The target is a PIN domain-containing protein: MFLADTNIFLEILLKQDKGEDCKKFLNDNIGNIRITDFSLHSIGVILFKHDKQDIFQKFVEDAMPNTKFLSLPVDLYREVVNARKSLNLDFDDAYQYSIAKHYSLKVVTMDRDFEGIKDVDILFL

The starting antibody Fv, numbered sequentially along each chain: VH: EVQLVESGGGLVQPGGSLRLSCAASGFTFDDYVMHWVRQAPGKGLEWVASIIPKLGSTSYADSVKGRFTISADTSKNTAYLQMNSLRAEDTAVYYCARGDKDPDSLLFPFQTYIEYWGQGTLVTVSS VL: DIQMTQSPSSLSASVGDRVTITCRASQSISKYLAWYQQKPGKAPKLLIYSADKLQSGVPSRFSGSRSGTDFTLTISSLQPEDFATYYCQQYLSKYLTFGQGTKVEIK

Structure prediction before any mutation:
């Protein structure tokens, strides 16, 4: 079971260099992909900023039936703070880490800030 | 001109094996998804298997999973369906089909509609 | 599995009639739905993709529409060459599914 970090989707949606690698990962692991509410919101903010709201609508339509959306239970937001303090992660990374830890998920990401994390499995693309 | 030519159909006993081939021409083979779709006599269409040759990704209907293997040889522009442990209910016309990516699909290369179909090859599984 | 329920299973109509065929998905499939026409002994032919987009070379009397999970194929004025079996097919998921078909017969 994988938690796909925000940058996996953005690489595809913004047509970046690793877009094809990210598509391959999603296709090979269909049915086992999770996305957080945080990632969905972040993608929305970025796409609206670039007047790409039509792309956001298509993304939600593609993602909803082929992924599972997760949120962090409110009681566990203290773990986001703990991750900041112990791992020096920014809020975005601490949230994704906390979700992955709570749901026992492997994080797939291109963000090297996850290097050195040992209690959650990380797959770099 | 896009062409899909199936071959390899025929009569086979239950438990037997056949290999179907789909020779493709008139397009860049790696840019598309290839499907096998079957139709039993007097029945509707049933999807069997798909391959994305560029990615090597495959998918199968539950009815054939573990018995059939789809593959592709990009150097020959050919898709294959290896059919093992054949049963009477596998009797059908087997169509090769080219899946075209939907223009609104952003994430998943398997989201394809079928513009081009072969003429089909008949597989009969009978004692 | 995404089930596609097609109705009616058959209908009889006269040349010039307006014909409507409905397909319902068991869950949201966005607009990833195609319609095919098949005549006896022939491979299927694509009519509509993306729920409402007419394939090149298909007569304009064919149209598709979507309301939620309900999809409709309409033939505005039936012609003699339109007597055939029609299938819907979802392609949202990695596992494609077809409707059971609708046979359109001469009255």
């Amino acid at each position: 079971m994988f938690l796909a970090d925000t940058n996996i989707f953005l690489e595809i949606l913004l047509k970046q260099d690793k877009g094809e690698d990210c598509k391959k990962f999603l296709n090979d692991n269909i049915g086992n992909i999770r996305i957080t509410d945080f990632s969905l919101h972040s993608i929305g903010v970025i796409l609206f900023k670039h007047d790409k709201q039509d792309i956001f609508q298509k993304f939600v339509e593609d993602a909803m039936p082929n992924t599972k959306f997760l949120s962090l239970p409110v009681d566990l937001y203290r773990e986001v703070v703990n991750a900041r303090k112990s791992l020096n992660l920014d809020f975005d990374d601490a949230y994704q880490y906390s979700i992955a830890k709570h749901y026992s998920l492997k994080v797939v990401t291109m963000d090297r800030d996850f290097e050195g994390i040992k209690d959650v499995d990380i797959l770099f693309l | 001109e896009v062409q899909l030519v199936e071959s390899g159909g025929g009569l086979v006993q239950p438990g037997g094996s056949l290999r179907l081939s789909c020779a493709a021409s008139g397009f860049t083979f790696d840019d598309y998804v290839m499907h096998w779709v079957r139709q039993a006599p007097g029945k509707g269409l049933e999807w069997v298997a798909s391959i994305i040759p560029k990615l090597g990704s495959t998918s199968y209907a539950d009815s054939v999973k573990g018995r059939f293997t789809i593959s592709a040889d990009t150097s020959k522009n050919t898709a294959y369906l290896q059919m093992n442990s054949l049963r009477a209910e596998d009797t059908a016309v087997y169509y090769c089909a080219r899946g075209d990516k939907d223009p609104d699909s952003l994430l998943f290369p398997f989201q394809t509609y079928i513009e081009y179909w072969g003429q089909g090859t008949l597989v009969t599984v009978s004692s | 599995d995404i089930q596609m329920t097609q109705s009616p299973s058959s209908l009889s109509a006269s040349v010039g009639d307006r014909v409507t065929i409905t397909c319902r998905a068991s869950q949201s499939i966005s607009k990833y739905l195609a319609w095919y026409q098949q005549k006896p002994g022939k491979a299927p032919k694509l009519l509509i993709y993306s729920a409402d987009k007419l394939q090149s070379g298909v007569p304009s009397r064919f149209s598709g529409s979507r309301s939620g999970t309900d999809f409709t194929l309409t033939i505005s004025s039936l012609q003699p060459e339109d007597f055939a079996t029609y299938y819907c097919q979802q392609y949202l998921s990695k596992y494609l599914t077809f409707g059971q078909g609708t046979k359109v017969e001469i009255k």

Every structure and binding verdict here is a prediction drawn from a modeled interface, not a measurement.

Round 1. If we change heavy serine 57 to threonine, do we lose affinity?

Prediction: No, affinity is about the same. In CDR-H2, serine hydrogen bonds to target Asn27 and Asp28, whereas threonine simply rests against Asn27. The trade appears even, and the starting design remains the parent, the best design so far.

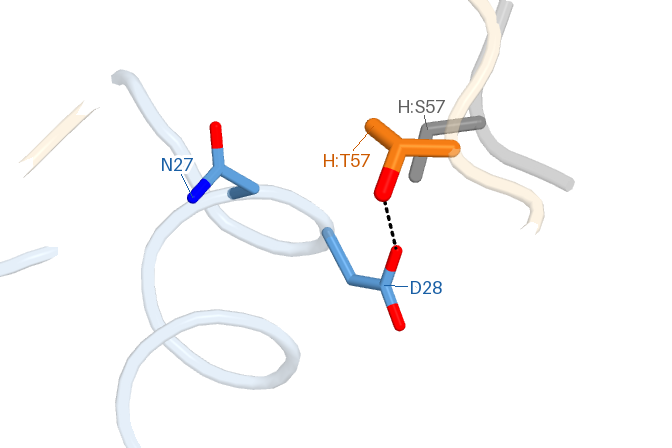
Heavy serine 57 (gray) to threonine (orange), with target Asn27 and Asp28 in blue. Only one of the repeated predictions is pictured each time, with dashes for its possible hydrogen bonds; a bond that most other predictions lack is treated as absent in the text.

Round 2. Does changing heavy aspartate 104 to tyrosine and heavy leucine 107 to lysine loosen the hold on the target?

Prediction: Yes, greatly, and the parent stays. In the parent's CDR-H3, Asp104 forms a salt bridge with target Lys58, and Leu107 nestles against target Phe9, Ile12 and Phe59. The variant cannot be placed reliably. Putting a charge in that hydrophobic pocket is a plausible cost, but so is removing the salt bridge.

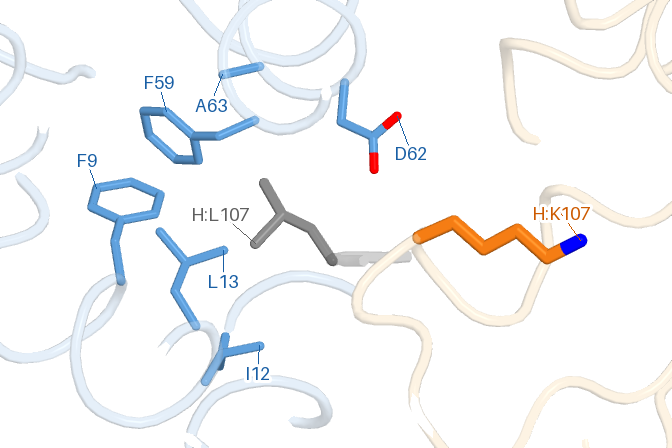
Heavy leucine 107 to lysine, laid onto the parent's pose, near target Phe9, Ile12 and Phe59.

Round 3. In which direction does heavy phenylalanine 108 to asparagine push binding?

Prediction: Nowhere much, so we keep the parent. The ring lies against target Leu26, Ile30, Asp62 and Asn66, while asparagine touches and hydrogen bonds to Asp62. The binder also sits differently, so the tie says little about the ring's worth in the original pose.

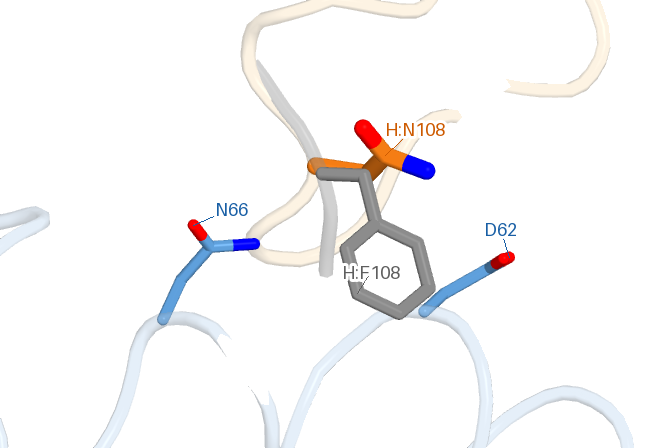
Heavy phenylalanine 108 to asparagine, with the parent laid onto the new pose, beside target Asp62 and Asn66.

Round 4. Does heavy glutamine 111 to arginine make this a weaker binder?

Prediction: No, a stronger one, and it becomes the parent. Glutamine only grazes target Asp62 and Asn66. Arginine forms a salt bridge with Asp62 and hydrogen bonds to its backbone and to Asn66, while heavy Ser105 gains a bond to Asp62. A longer, positive side chain seems well suited to reaching this acidic spot.

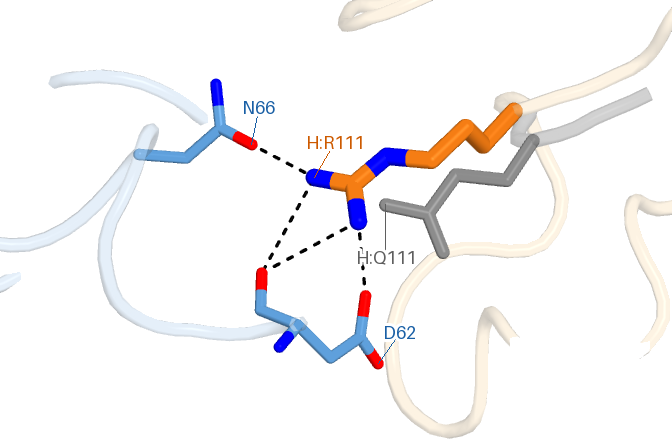
Heavy glutamine 111 to arginine, with target Asp62 and Asn66.

Round 5. Is heavy leucine 107 to phenylalanine, with heavy arginine 111 to isoleucine, an upgrade for binding?

Prediction: No, it is a large downgrade, and both are dropped. Phenylalanine keeps target Ile12 and Phe59 and reaches Leu13, but gives up leucine's contacts with Phe9, Leu26, Asp62 and Ala63. Isoleucine cannot supply arginine's salt bridge or side-chain hydrogen bonds. Poor pocket fit and lost charge pairing may both contribute.

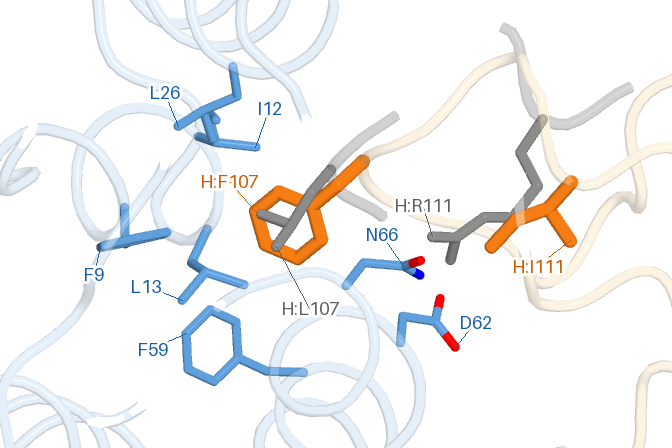
Heavy leucine 107 to phenylalanine and arginine 111 to isoleucine, with target Phe9, Ile12, Phe59, Asp62 and Asn66.

Round 6. If we change heavy serine 57 to proline and heavy leucine 107 to methionine, do we lose affinity?

Prediction: Yes, affinity falls sharply, and the parent stands. Proline loses serine's hydrogen bond to target Asp28, and heavy Leu55 stops packing against target Lys24. Methionine retains most of the pocket contacts. Proline may distort CDR-H2, or flexible methionine may fit less snugly; this pairing cannot separate the two.

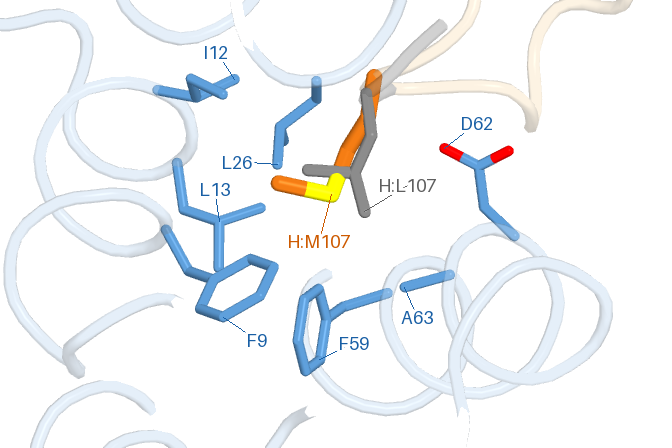
Heavy leucine 107 to methionine, among target Phe9, Ile12, Leu26 and Phe59.

Round 7. Does changing heavy serine 105 to alanine and heavy proline 109 to leucine reduce the hold on the target?

Prediction: No, the hold becomes firmer, and both carry forward. Alanine gives up a hydrogen bond to target Asp62, but heavy Leu109 makes a backbone bond to target Asn27, where proline has no stable contact. Heavy Ile52, Lys54 and Leu55 gain packing against target Asn27, Glu20 and Lys23, respectively, although heavy Asp104 loses its salt bridge. Removing proline frees a backbone NH and may let the loop settle, but neither replacement is tested alone.

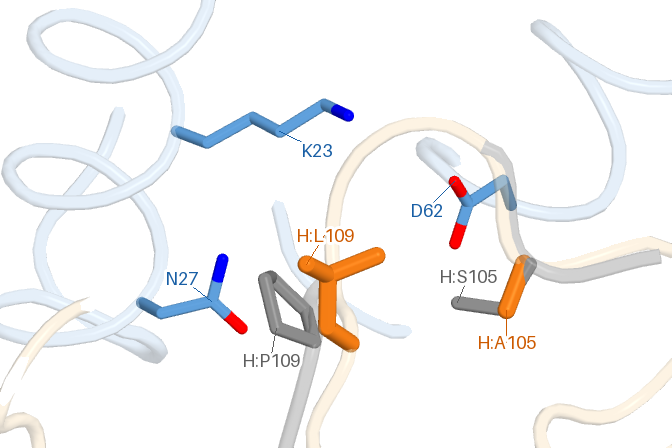
Heavy proline 109 to leucine and serine 105 to alanine, with target Lys23, Asn27 and Asp62.

Round 8. Which way does heavy phenylalanine 110 to tyrosine push binding?

Prediction: Steeply downward, so phenylalanine stays. It lies against target Asn27 and bonds to it through the backbone, whereas tyrosine shifts to target Ile30. The CDR-H2 packing gained in the previous round disappears, even as the heavy Asp104 salt bridge returns. Accommodating one extra hydroxyl apparently disturbs the wider interface.

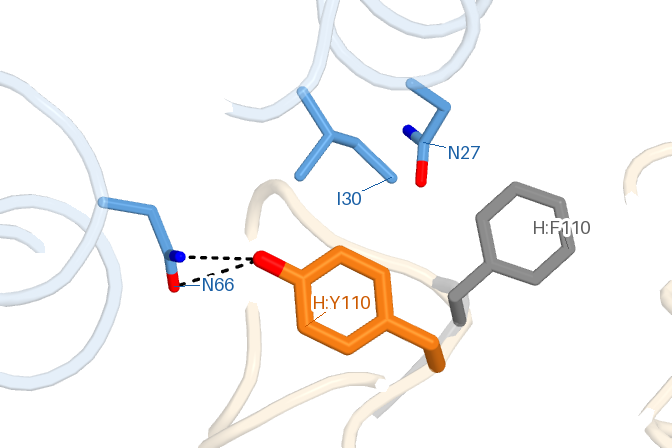
Heavy phenylalanine 110 to tyrosine, with target Asn27, Ile30 and Asn66.

Round 9. Does heavy phenylalanine 108 to valine weaken the binder?

Prediction: Yes, it is weaker, and we retain the parent. Valine preserves the backbone bond to target Asp62 but loses the ring's packing against Leu26, Ile30, Asp62, Asn66 and Thr67. It is probably too short to span this surface. Asparagine, also small, may have escaped that penalty through its polar side chain and different pose.

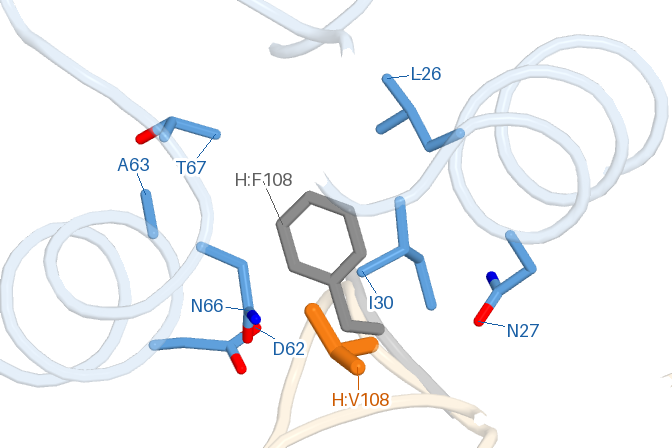
Heavy phenylalanine 108 to valine, with target Leu26, Ile30, Asp62, Asn66 and Thr67.

Round 10. Is heavy lysine 54 to arginine an upgrade over the parent?

Prediction: No, it is a sideways move, and lysine remains. Both side chains lean on target Glu20. Being long and positive, they seem interchangeable here.

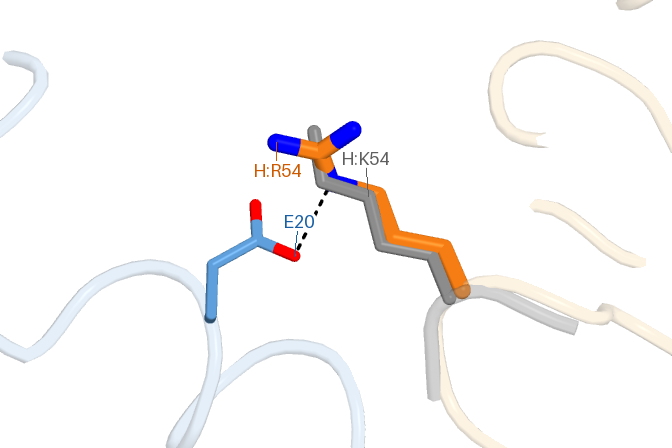
Heavy lysine 54 to arginine, beside target Glu20.

Round 11. If we change heavy proline 103 to aspartate and light serine 30 to tyrosine, do we lose affinity?

Prediction: No, we gain it, and both enter the parent. Heavy position 103 only brushes target Lys58 either way. In CDR-L1, serine has no lasting contact, while tyrosine lies against target Met64 and Pro65. Covering that nonpolar patch with a ring is an appealing explanation, though aspartate could also help by altering its loop.

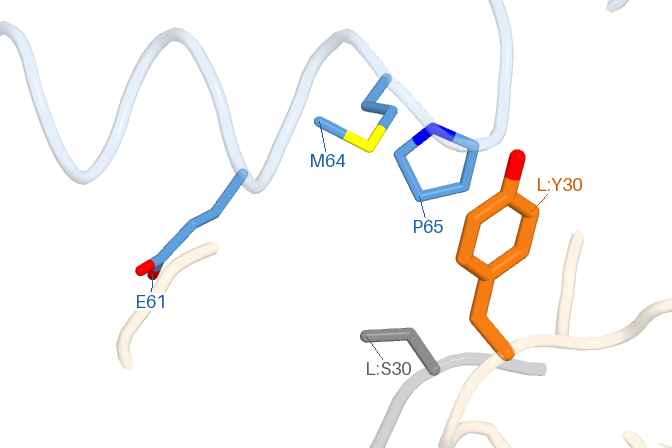
Light serine 30 to tyrosine, with target Glu61, Met64 and Pro65.

Round 12. Does changing heavy arginine 111 to histidine and light tyrosine 30 to leucine loosen the binder's grip?

Prediction: Yes, the grip loosens, and neither is kept. Histidine still hydrogen bonds to target Asn66 but loses the salt bridge and backbone bond with Asp62. Leucine keeps target Pro65 and lets go of Met64. Shorter and mostly neutral, histidine is probably a poor stand-in for arginine, although leucine may share the cost.

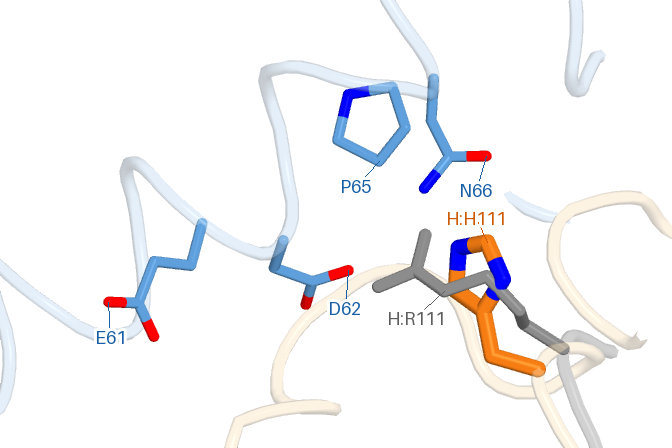
Heavy arginine 111 to histidine, with target Glu61, Asp62, Pro65 and Asn66.

Round 13. In which direction do heavy lysine 54 to serine and heavy alanine 105 to serine push binding?

Prediction: It stays about level, and the parent is unchanged. Heavy Ser54 gives up lysine's salt bridge with target Glu20, suggesting that this pairing is worth little. Restoring heavy Ser105 does not restore its earlier hydrogen bond; like alanine, it hardly reaches target Asp62.

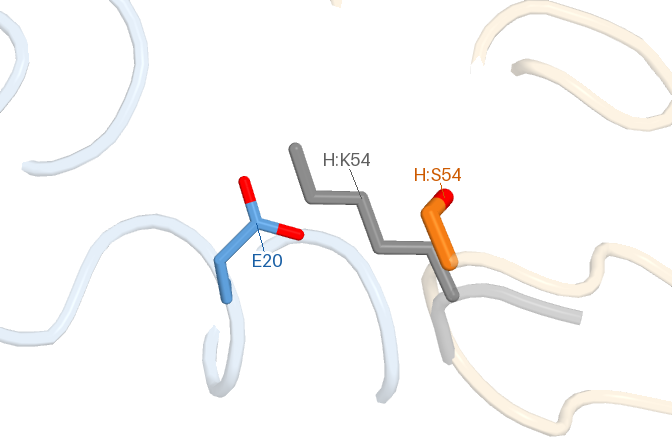
Heavy lysine 54 to serine, beside target Glu20.

Round 14. Do heavy aspartate 104 to arginine and light serine 93 to lysine make a weaker binder?

Prediction: Yes, weaker, so both are set aside. Arginine turns a like-charge encounter with target Glu61 into a salt bridge. Lysine bonds to the backbone of target Pro65, whereas serine only skims Ile30 and Asn66. Meanwhile, heavy Arg111 moves a hydrogen bond from the backbone of target Asp62 to that of Glu61. These mostly attractive contacts do not explain the decline.

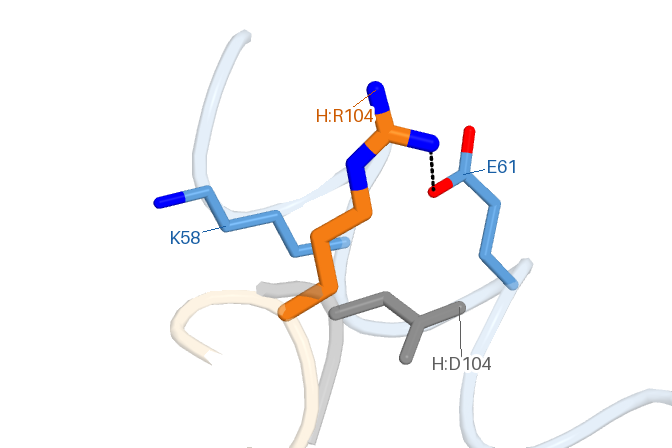
Heavy aspartate 104 to arginine, with target Lys58 and Glu61.

Round 15. Is heavy leucine 109 to isoleucine a step up for binding?

Prediction: No, it is a step sideways, and leucine stays. Both residues touch target Asn27 and bond to it through the backbone. Isoleucine also reaches target Lys23 without evident benefit, so the shared backbone bond may matter more than side-chain branching.

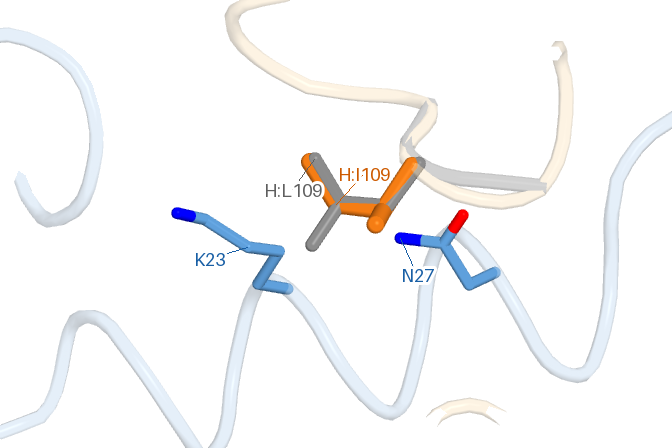
Heavy leucine 109 to isoleucine, with target Lys23 and Asn27.

Round 16. If we change heavy leucine 107 to tyrosine and light lysine 94 to asparagine, do we lose affinity?

Prediction: Yes, a great deal, and the parent remains. Tyrosine loses leucine's pocket packing and its backbone bonds to target Asn27 and Asp62, probably because it is too bulky and polar to fit. Asparagine loses lysine's bond to the backbone of target Asp28 and its packing against Ile30. Either loss could matter.

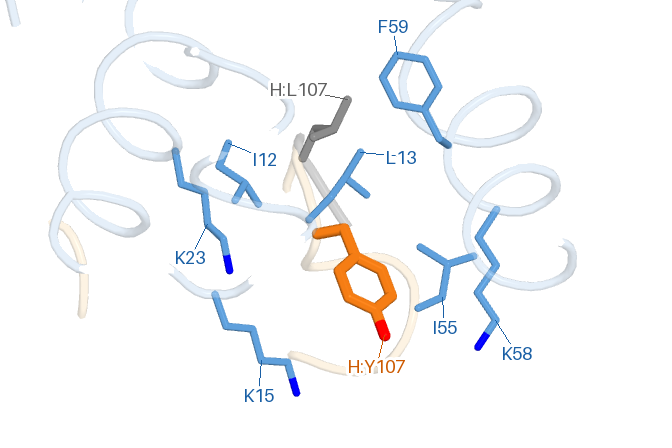
Heavy leucine 107 to tyrosine, with target Ile12, Lys23, Lys58 and Phe59.

Round 17. Does changing heavy lysine 54 to arginine and light tyrosine 30 to leucine reduce the hold on the target?

Prediction: No, the hold is essentially unaffected, and we keep the parent. Arginine makes only glancing contact with target Glu20, losing the salt bridge, and leucine gives up tyrosine's packing against target Met64 and Pro65. New contacts from heavy Ser57 to target Asn27 and light Ser93 to target Asn66 may compensate. The tyrosine therefore does not appear indispensable.

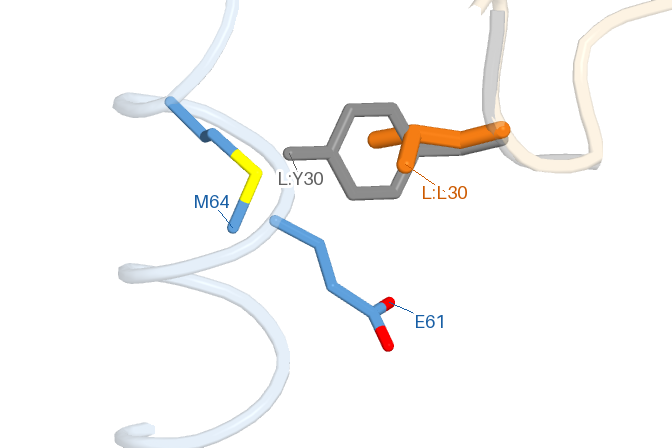
Light tyrosine 30 to leucine, with the parent laid onto the new pose, near target Glu61 and Met64.

The best design overall comes from round 11 and is predicted to bind far better than the start. It carries heavy proline 103 to aspartate, serine 105 to alanine, proline 109 to leucine and glutamine 111 to arginine, plus light serine 30 to tyrosine.

Its sequence is: VH: EVQLVESGGGLVQPGGSLRLSCAASGFTFDDYVMHWVRQAPGKGLEWVASIIPKLGSTSYADSVKGRFTISADTSKNTAYLQMNSLRAEDTAVYYCARGDKDDDALLFLFRTYIEYWGQGTLVTVSS VL: DIQMTQSPSSLSASVGDRVTITCRASQSIYKYLAWYQQKPGKAPKLLIYSADKLQSGVPSRFSGSRSGTDFTLTISSLQPEDFATYYCQQYLSKYLTFGQGTKVEIK

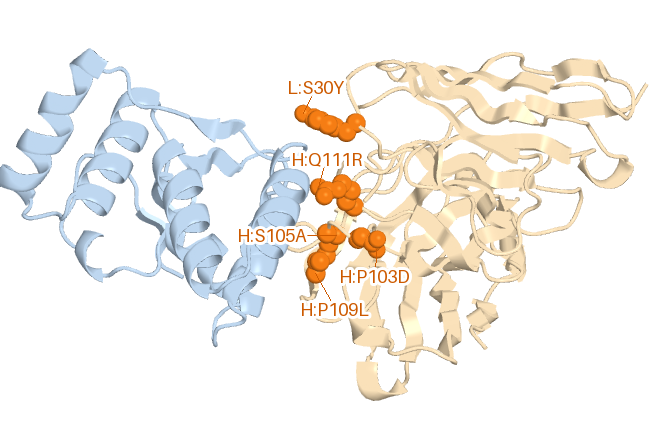
The final complex, with the target in pale blue, the binder in pale orange and side chains that differ from the start as orange spheres.

The predictions favor an interface carried by heavy CDR-H3, with a hydrophobic center and polar anchors at target Asn27 and Asp62. Heavy Leu107 suits the pocket formed by target Phe9, Ile12, Leu26 and Phe59, and heavy Phe108 covers the neighboring surface. Heavy position 109 does well with leucine or isoleucine and 110 with phenylalanine, both positions bonding to target Asn27 through the backbone. At heavy 111, arginine's reach and charge toward target Asp62 give the only predicted gain traced to a single replacement. The edges seem more forgiving: heavy 54 accepts lysine, arginine or serine, heavy 57 serine or threonine, and light 30 tyrosine or, in one pairing, leucine.

The predictions disfavor tyrosine at heavy 110 and valine at heavy 108. They also go strongly against every variant that replaces heavy Leu107, though each includes another replacement. With the same caveat, they argue against giving up heavy Arg111, placing proline at heavy 57, or combining heavy Arg104 with light Lys93, however inviting the extra salt bridge looks.